Binder variants against the Miro domain of human mitochondrial Rho GTPase 1

Target sequence: RNVFRCNVIGVKNCGKSGVLQALLGRNLMRQKKIREDHKSYYAINTVYVYGQEKYLLLHDISESEFLTEAEIICDVVCLVYDVSNPKSFEYCARIFKQHFMDSRIPCLIVAAKSDLHEVKQEYSISPTDFCRKHKMPPPQAFTCNTADAPSKDIFVKLTTMAMY

Starting minibinder: MEKRVLVPLPILRQDKKGPVREMTFEFEVLESWVDEKGNWVLPDEEFVKQENKLVKKLKEERKKQ

Predicted starting complex, target first:
């Protein structure tokens, strides 16, 4: 297998589009909103895992009370919250518990907008403790608001988790 | 009895040194895998069958640049 599907899930405006743009390798400060013409969209690019050429296909999933089967089936899940939005992690935790906690699909929590001032999330436990409780990697800090190209570490991790 | 349909999917991609571009990839799915809202499912078996076609199209699009 050489193409891996990643569903990107999180509240509106939490940074999901920034994750897709970072995969595309463009500095967000120079890019306009590319997907205005589409309700839902995908982004694909090459990711190298242990020197092997792989493709990661991201699907931006709209915020919803419940996900459809088409929004659940994938190879790896990217749950995104905004470190500066105290209400954004609860959605990630709820969707995980509703749809992914008992599944075999691996999940990664991404702490987006990590350049902004981090606030306490309005949830019963911290994102770090949530990840430990559910045996997930710790939340991965992420930002596109840099002068340099955004880090691609999360995409290598997502692709590796989808592979194994 | 069981019909197949093509589902066109606009995908954003980047050429090695160019702008972000859109391509459309058509997935062939069983009609029963499309819901009443037009959402559709690609079970693992079906996605794997079409994976090589997607990679071939991506490589072809890169060569046009």
């Amino acid at each position: 297998r050489n193409v891996f599907r990643c569903n990107v899930i999180g509240v509106k405006n939490c940074g999901k589009s920034g994750v897709l743009q970072a995969l595309l390798g463009r500095n967000l400060m120079r890019q306009k909103k590319i997907r205005e013409d589409h309700k839902s969209y995908y982004a694909i690019n090459t990711v190298y895992v242990y020197g092997q050429e792989k493709y990661l296909l991201l699907h931006d999933i709209s915020e919803s009370e419940f996900l459809t089967e088409a929004e659940i089936i994938c190879d790896v899940v990217c749950l995104v919250y905004d470190v500066s939005n105290p209400k954004s992690f609860e959605y990630c935790a709820r969707i995980f518990k509703q749809h992914f906690m008992d599944s075999r699909i691996p999940c990664l929590i991404v702490a987006a907008k990590s350049d902004l001032h981090e606030v306490k999330q309005e949830y019963s436990i911290s994102p770090t403790d949530f990840c430990r409780k559910h045996k997930m990697p710790p939340p991965q800090a992420f930002t596109c608001n840099t002068a340099d190209a955004p880090s691609k570490d999360i995409f290598v991790k997502l692709t590796t988790m989808a592979m194994y | 009895m069981e019909k197949r349909v093509l589902v066109p999917l606009p995908i954003l991609r980047q050429d090695k040194k160019g702008p972000v571009r859109e391509m459309t990839f058509e997935f062939e799915v069983l009609e029963s895998w499309v819901d009443e809202k037009g959402n559709w499912v690609l079970p693992d078996e079906e996605f794997v069958k079409q994976e090589n076609k997607l990679v071939k199209k991506l490589k072809e699009e890169r060569k046009k640049q």

All structures and changes in binding described here are computational predictions, and none has been checked by experiment.

1. Substituting G to V at position 18, P to W at position 19 and L to V at position 58 severely compromises predicted affinity. In the starting binder, the G18 backbone hydrogen bonds to target R26, P19 grazes that arginine, and helix residue L58 rests against target I44 and Y55. The mutant cannot be placed reliably on the target, and no single substitution can be blamed. The start remains the running best.

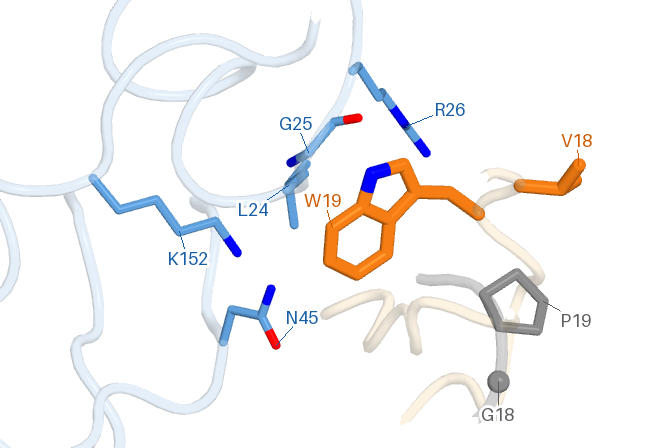
G to V at position 18 and P to W at position 19 near target L24, G25 and R26, with the old binder overlaid on the new pose (old side chains gray, new orange, target blue). These views use one predicted model apiece and draw its polar contacts as dashes; a bond that most other predictions lack is treated as absent in the text.

2. With E to K at position 36 and E to G at position 51, the modelled interface is plausibly more stable, giving a new running best. Loop position 36 makes no lasting contact either way. Binder E51 lay against target R1, N2 and V3, hydrogen bonding to their stretch of backbone, whereas glycine only brushes V3. Nearby, binder F47 gains target L57 and binder L54 gains target I44, so the helix may be settling more favorably.

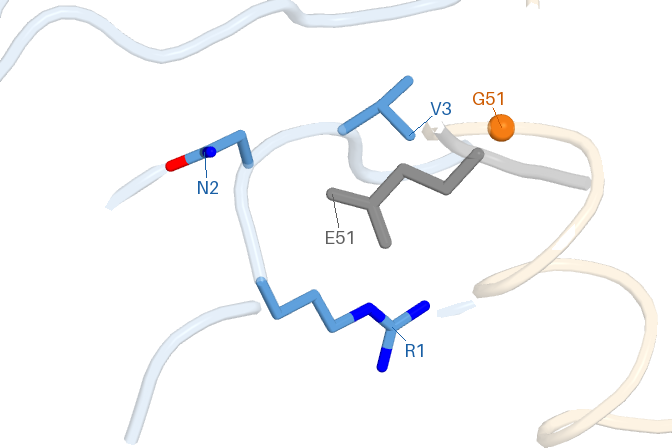
E to G at position 51, with target R1, N2 and V3.

3. The effect of R to K at position 62 is predicted engagement comparable to the running best, so arginine stays. This helix residue gives up a salt bridge to target E53 and a hydrogen bond to target Y55. Binder K59 pairs with E53 instead, which may compensate.

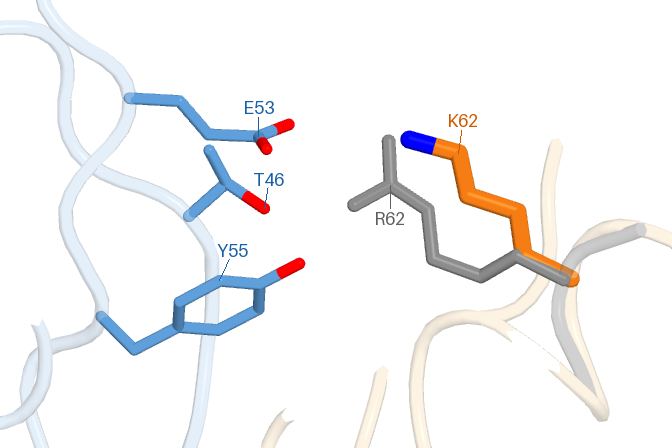
R to K at position 62, with target T46, E53 and Y55.

4. Carrying P to M at position 10, the binder is expected to bind more readily, and the substitution is kept. Both residues, on the first strand, only skim target Y42, so local contacts don't explain the gain. Farther away, binder D35 meets target T68 and A70, and binder R62 hydrogen bonds to target N45.

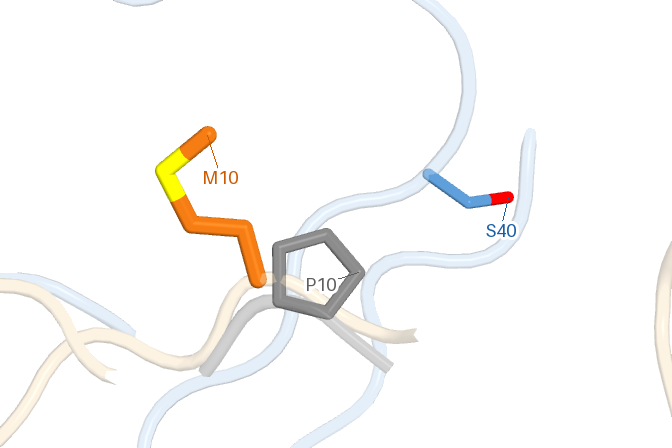
P to M at position 10, with target S40.

5. If you substitute I to L at position 11, predicted binding goes down sharply. Binder I11 sits against target Y42, A43 and I44, while the leucine mutant has no dependable bound structure. The side chains are equal in size, so shape probably matters: isoleucine branches next to the backbone, which suits a strand. I11 stays.

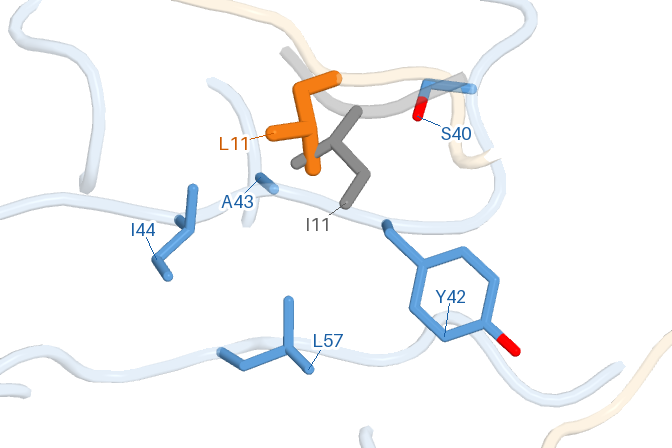
I to L at position 11, with target Y42, A43, I44 and L57.

6. On this prediction, Q to V at position 14 with R to S at position 62 would make binding slightly stronger, and both go forward. Binder Q14 hydrogen bonded to target N45 and the L24 backbone; valine instead leans on target L24 and R26. Serine loses the arginine's hydrogen bonds to target N45 and T46. Strand contacts also shift, with binder M10 reaching target I34 and H38, so the small gain may hide opposing effects.

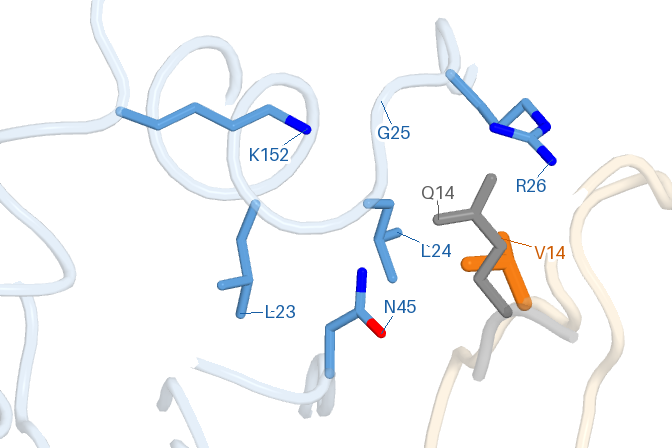
Q to V at position 14, with target L24, R26 and N45.

7. Combining R to Y at position 13, P to E at position 19 and S to R at position 62 boosts predicted affinity and gives the new running best. Binder position 13 stays at the fringe of target L24 and I44. On the second strand, E19 offers a complementary charge to target R26 and forms a salt bridge, while binder R62 recovers its hydrogen bonds to target N45 and T46. Binder I11 also gains target Y42, A43 and L57. Any of these could contribute.

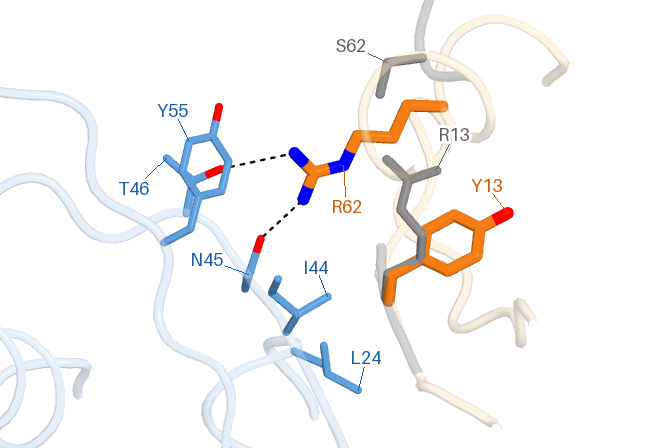
S to R at position 62 and R to Y at position 13, with target L24, I44, N45 and T46.

8. After M to P at position 10, N to G at position 39 and V to E at position 48, the computed interface is plausibly more stable, and all three are kept. Binder P10 makes a backbone hydrogen bond to target S40, which methionine hardly reached. Loop position 39 remains marginal beside target A70. Binder E48 lies against target R1 as valine did, and the opposite charges may help, though no salt bridge appears. Since methionine alone beat proline in mutant 4, the reversal cannot be assumed to help.

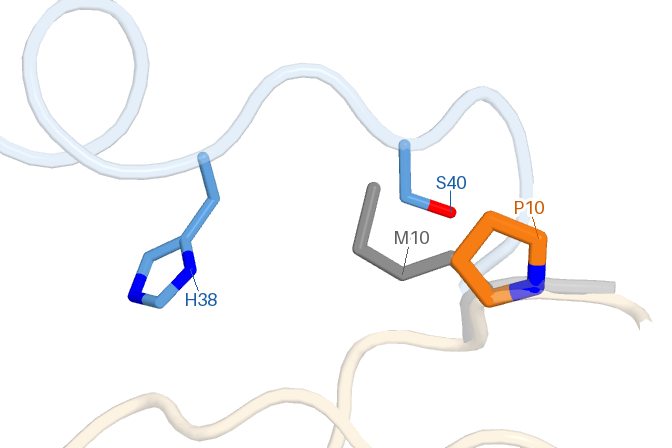
M to P at position 10, with target H38 and S40.

9. The joint effect of V to I at position 5, V to P at position 20 and F to Q at position 47 is reduced predicted engagement, so none is kept. Binder position 5 stays off the interface, and position 20 trades target L24 for I34. Binder F47 covered target V3, F4, R5 and L57; glutamine hydrogen bonds to target R5 and D75 but leaves the hydrophobic residues. Binder L42 and D44 also lose their polar links to R5. Removing the aromatic ring is a likely cause, though proline may also disturb the strand.

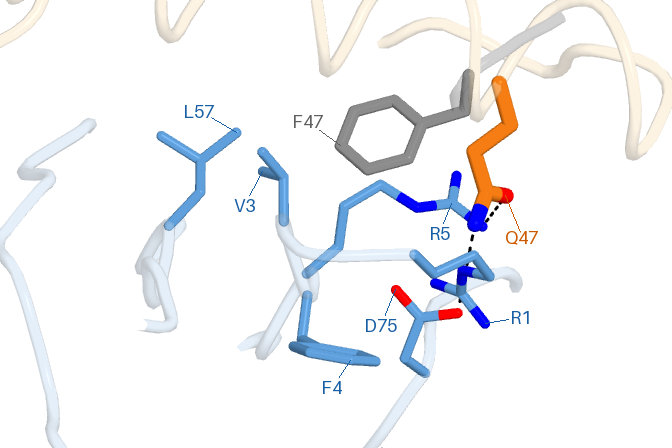
F to Q at position 47, with target V3, F4, R5, L57 and D75.

10. Given L to F at position 9 and E to D at position 19, the binder is predicted to bind less readily, and both are dropped. Binder F9 adds target L57 to the existing Y42 contact, and binder D19 forms a salt bridge with target R26, which E19 only grazes in this running best. Elsewhere, binder F47 loses target F4 and binder K59 loses its salt bridge to target E53. The local gains may come at the expense of the helix's fit.

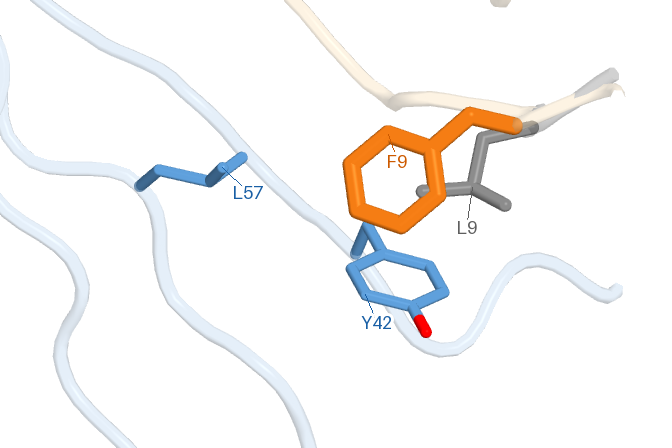
L to F at position 9, with target Y42 and L57.

11. If you substitute V to Q at position 14, predicted binding stays put, and valine is retained. Glutamine leaves target L24 and only brushes L23. Binder P10 and L12 pick up contacts around target I34, R35 and H38, perhaps offsetting those lost at target L24, R26 and S40.

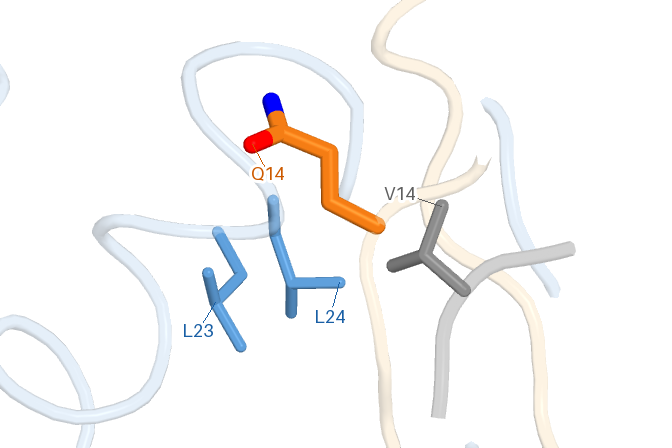
V to Q at position 14, with target L23 and L24.

12. On this prediction, W to P at position 40 would make binding slightly stronger, and the mutant becomes the running best. Neither loop residue does more than skim target A70. Binder D35, however, gains hydrogen bonds to target T68 and the A70 backbone, while binder K59 loses its salt bridge to target E53. Proline may help by restricting the loop's shape.

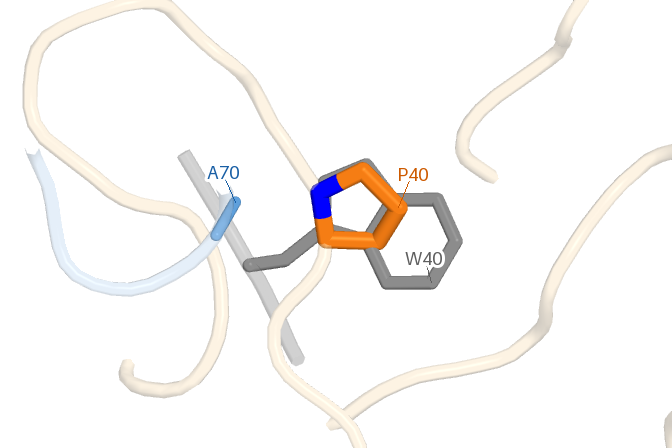
W to P at position 40, with target A70.

13. Pairing L to I at position 9 with G to N at position 39 leaves predicted affinity about unchanged, and neither is adopted. Isoleucine keeps the contact with target Y42. Asparagine hydrogen bonds to Y42 and meets target H59, but binder D35, K37 and V41 lose contacts with target A70, T68 and I73, respectively. The loop seems to exchange one grip for another.

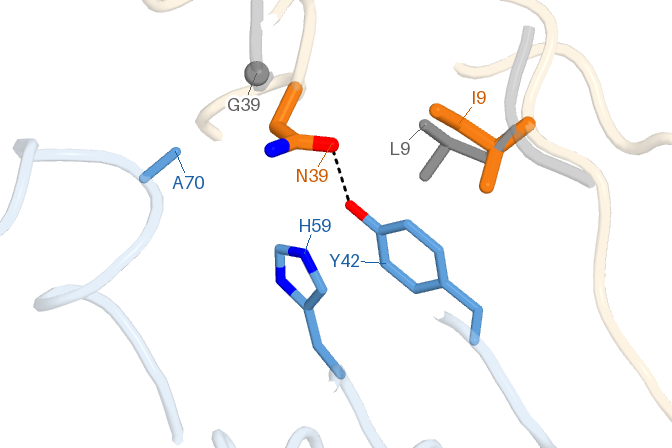
G to N at position 39 and L to I at position 9, with target Y42, H59 and A70.

14. After L to Y at position 9, the modelled interface is plausibly less stable, so leucine stays. Tyrosine touches target S40 as well as Y42, but binder P10 shifts its backbone hydrogen bond from S40 to Y42, and binder I11 loses target L57. Alongside mutants 10 and 13, this suggests that an aromatic ring here displaces useful contacts, whereas a smaller aliphatic side chain fits.

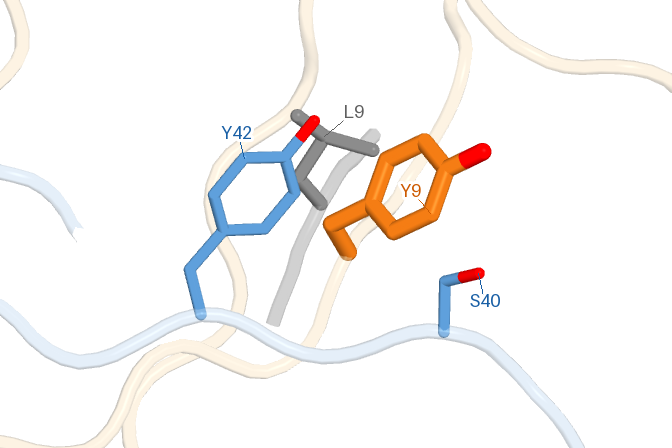
L to Y at position 9, with target S40 and Y42.

15. The effect of L to E at position 6 with V to Q at position 14 is predicted engagement comparable to the running best, so neither is kept. Binder position 6 has no stable target contact as either residue. This time Q14 rests on target L24 and hydrogen bonds to its backbone and to target N45. Those bonds may only repay the cost of removing the amide from water.

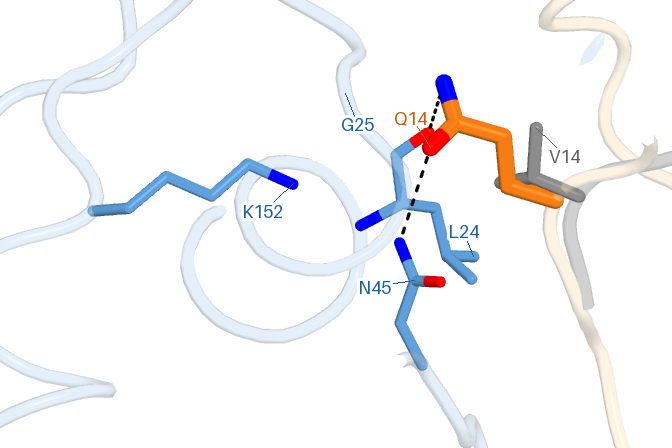
V to Q at position 14, with target L24, G25 and N45.

The best design overall is mutant 12, with a confidently modelled interface and far better predicted binding than the start: MEKRVLVPLPILYVDKKGEVREMTFEFEVLESWVDKKGGPVLPDEEFEKQGNKLVKKLKEERKKQ

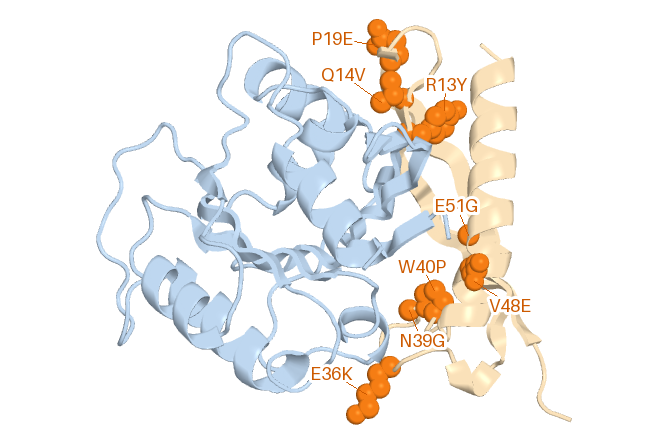
The final complex, with the target pale blue, the binder pale orange and side chains that differ from the start as orange spheres.

The predictions favor a binder whose first strand pairs with the target's, through backbone hydrogen bonds from binder L12 to target Y42 and I44. That strand does best with isoleucine at position 11 and leucine or isoleucine at 9, while 14 accepts valine or glutamine. On the second strand, G18, an acidic residue at 19 and V20 gather around target R26, although none was tested alone.

Along the binder's helix, the favored arrangement has aromatic F47 over target V3, F4, R5 and L57, with aliphatic residues at 54, 55 and 58 covering target V3, I44 and Y55. Binder D44 pairs with target R5, and binder R62 hydrogen bonds to target N45 and T46, though lysine is tolerated there. The loop facing target T68 to I73 slightly prefers proline to tryptophan at binder position 40.

The predictions argue against leucine at binder position 11 and aromatic residues at 9. Less certainly, because these came in combinations, they disfavor a polar residue at 47, proline at 20, bulky hydrophobic residues at 18 and 19, and a shorter side chain at 58.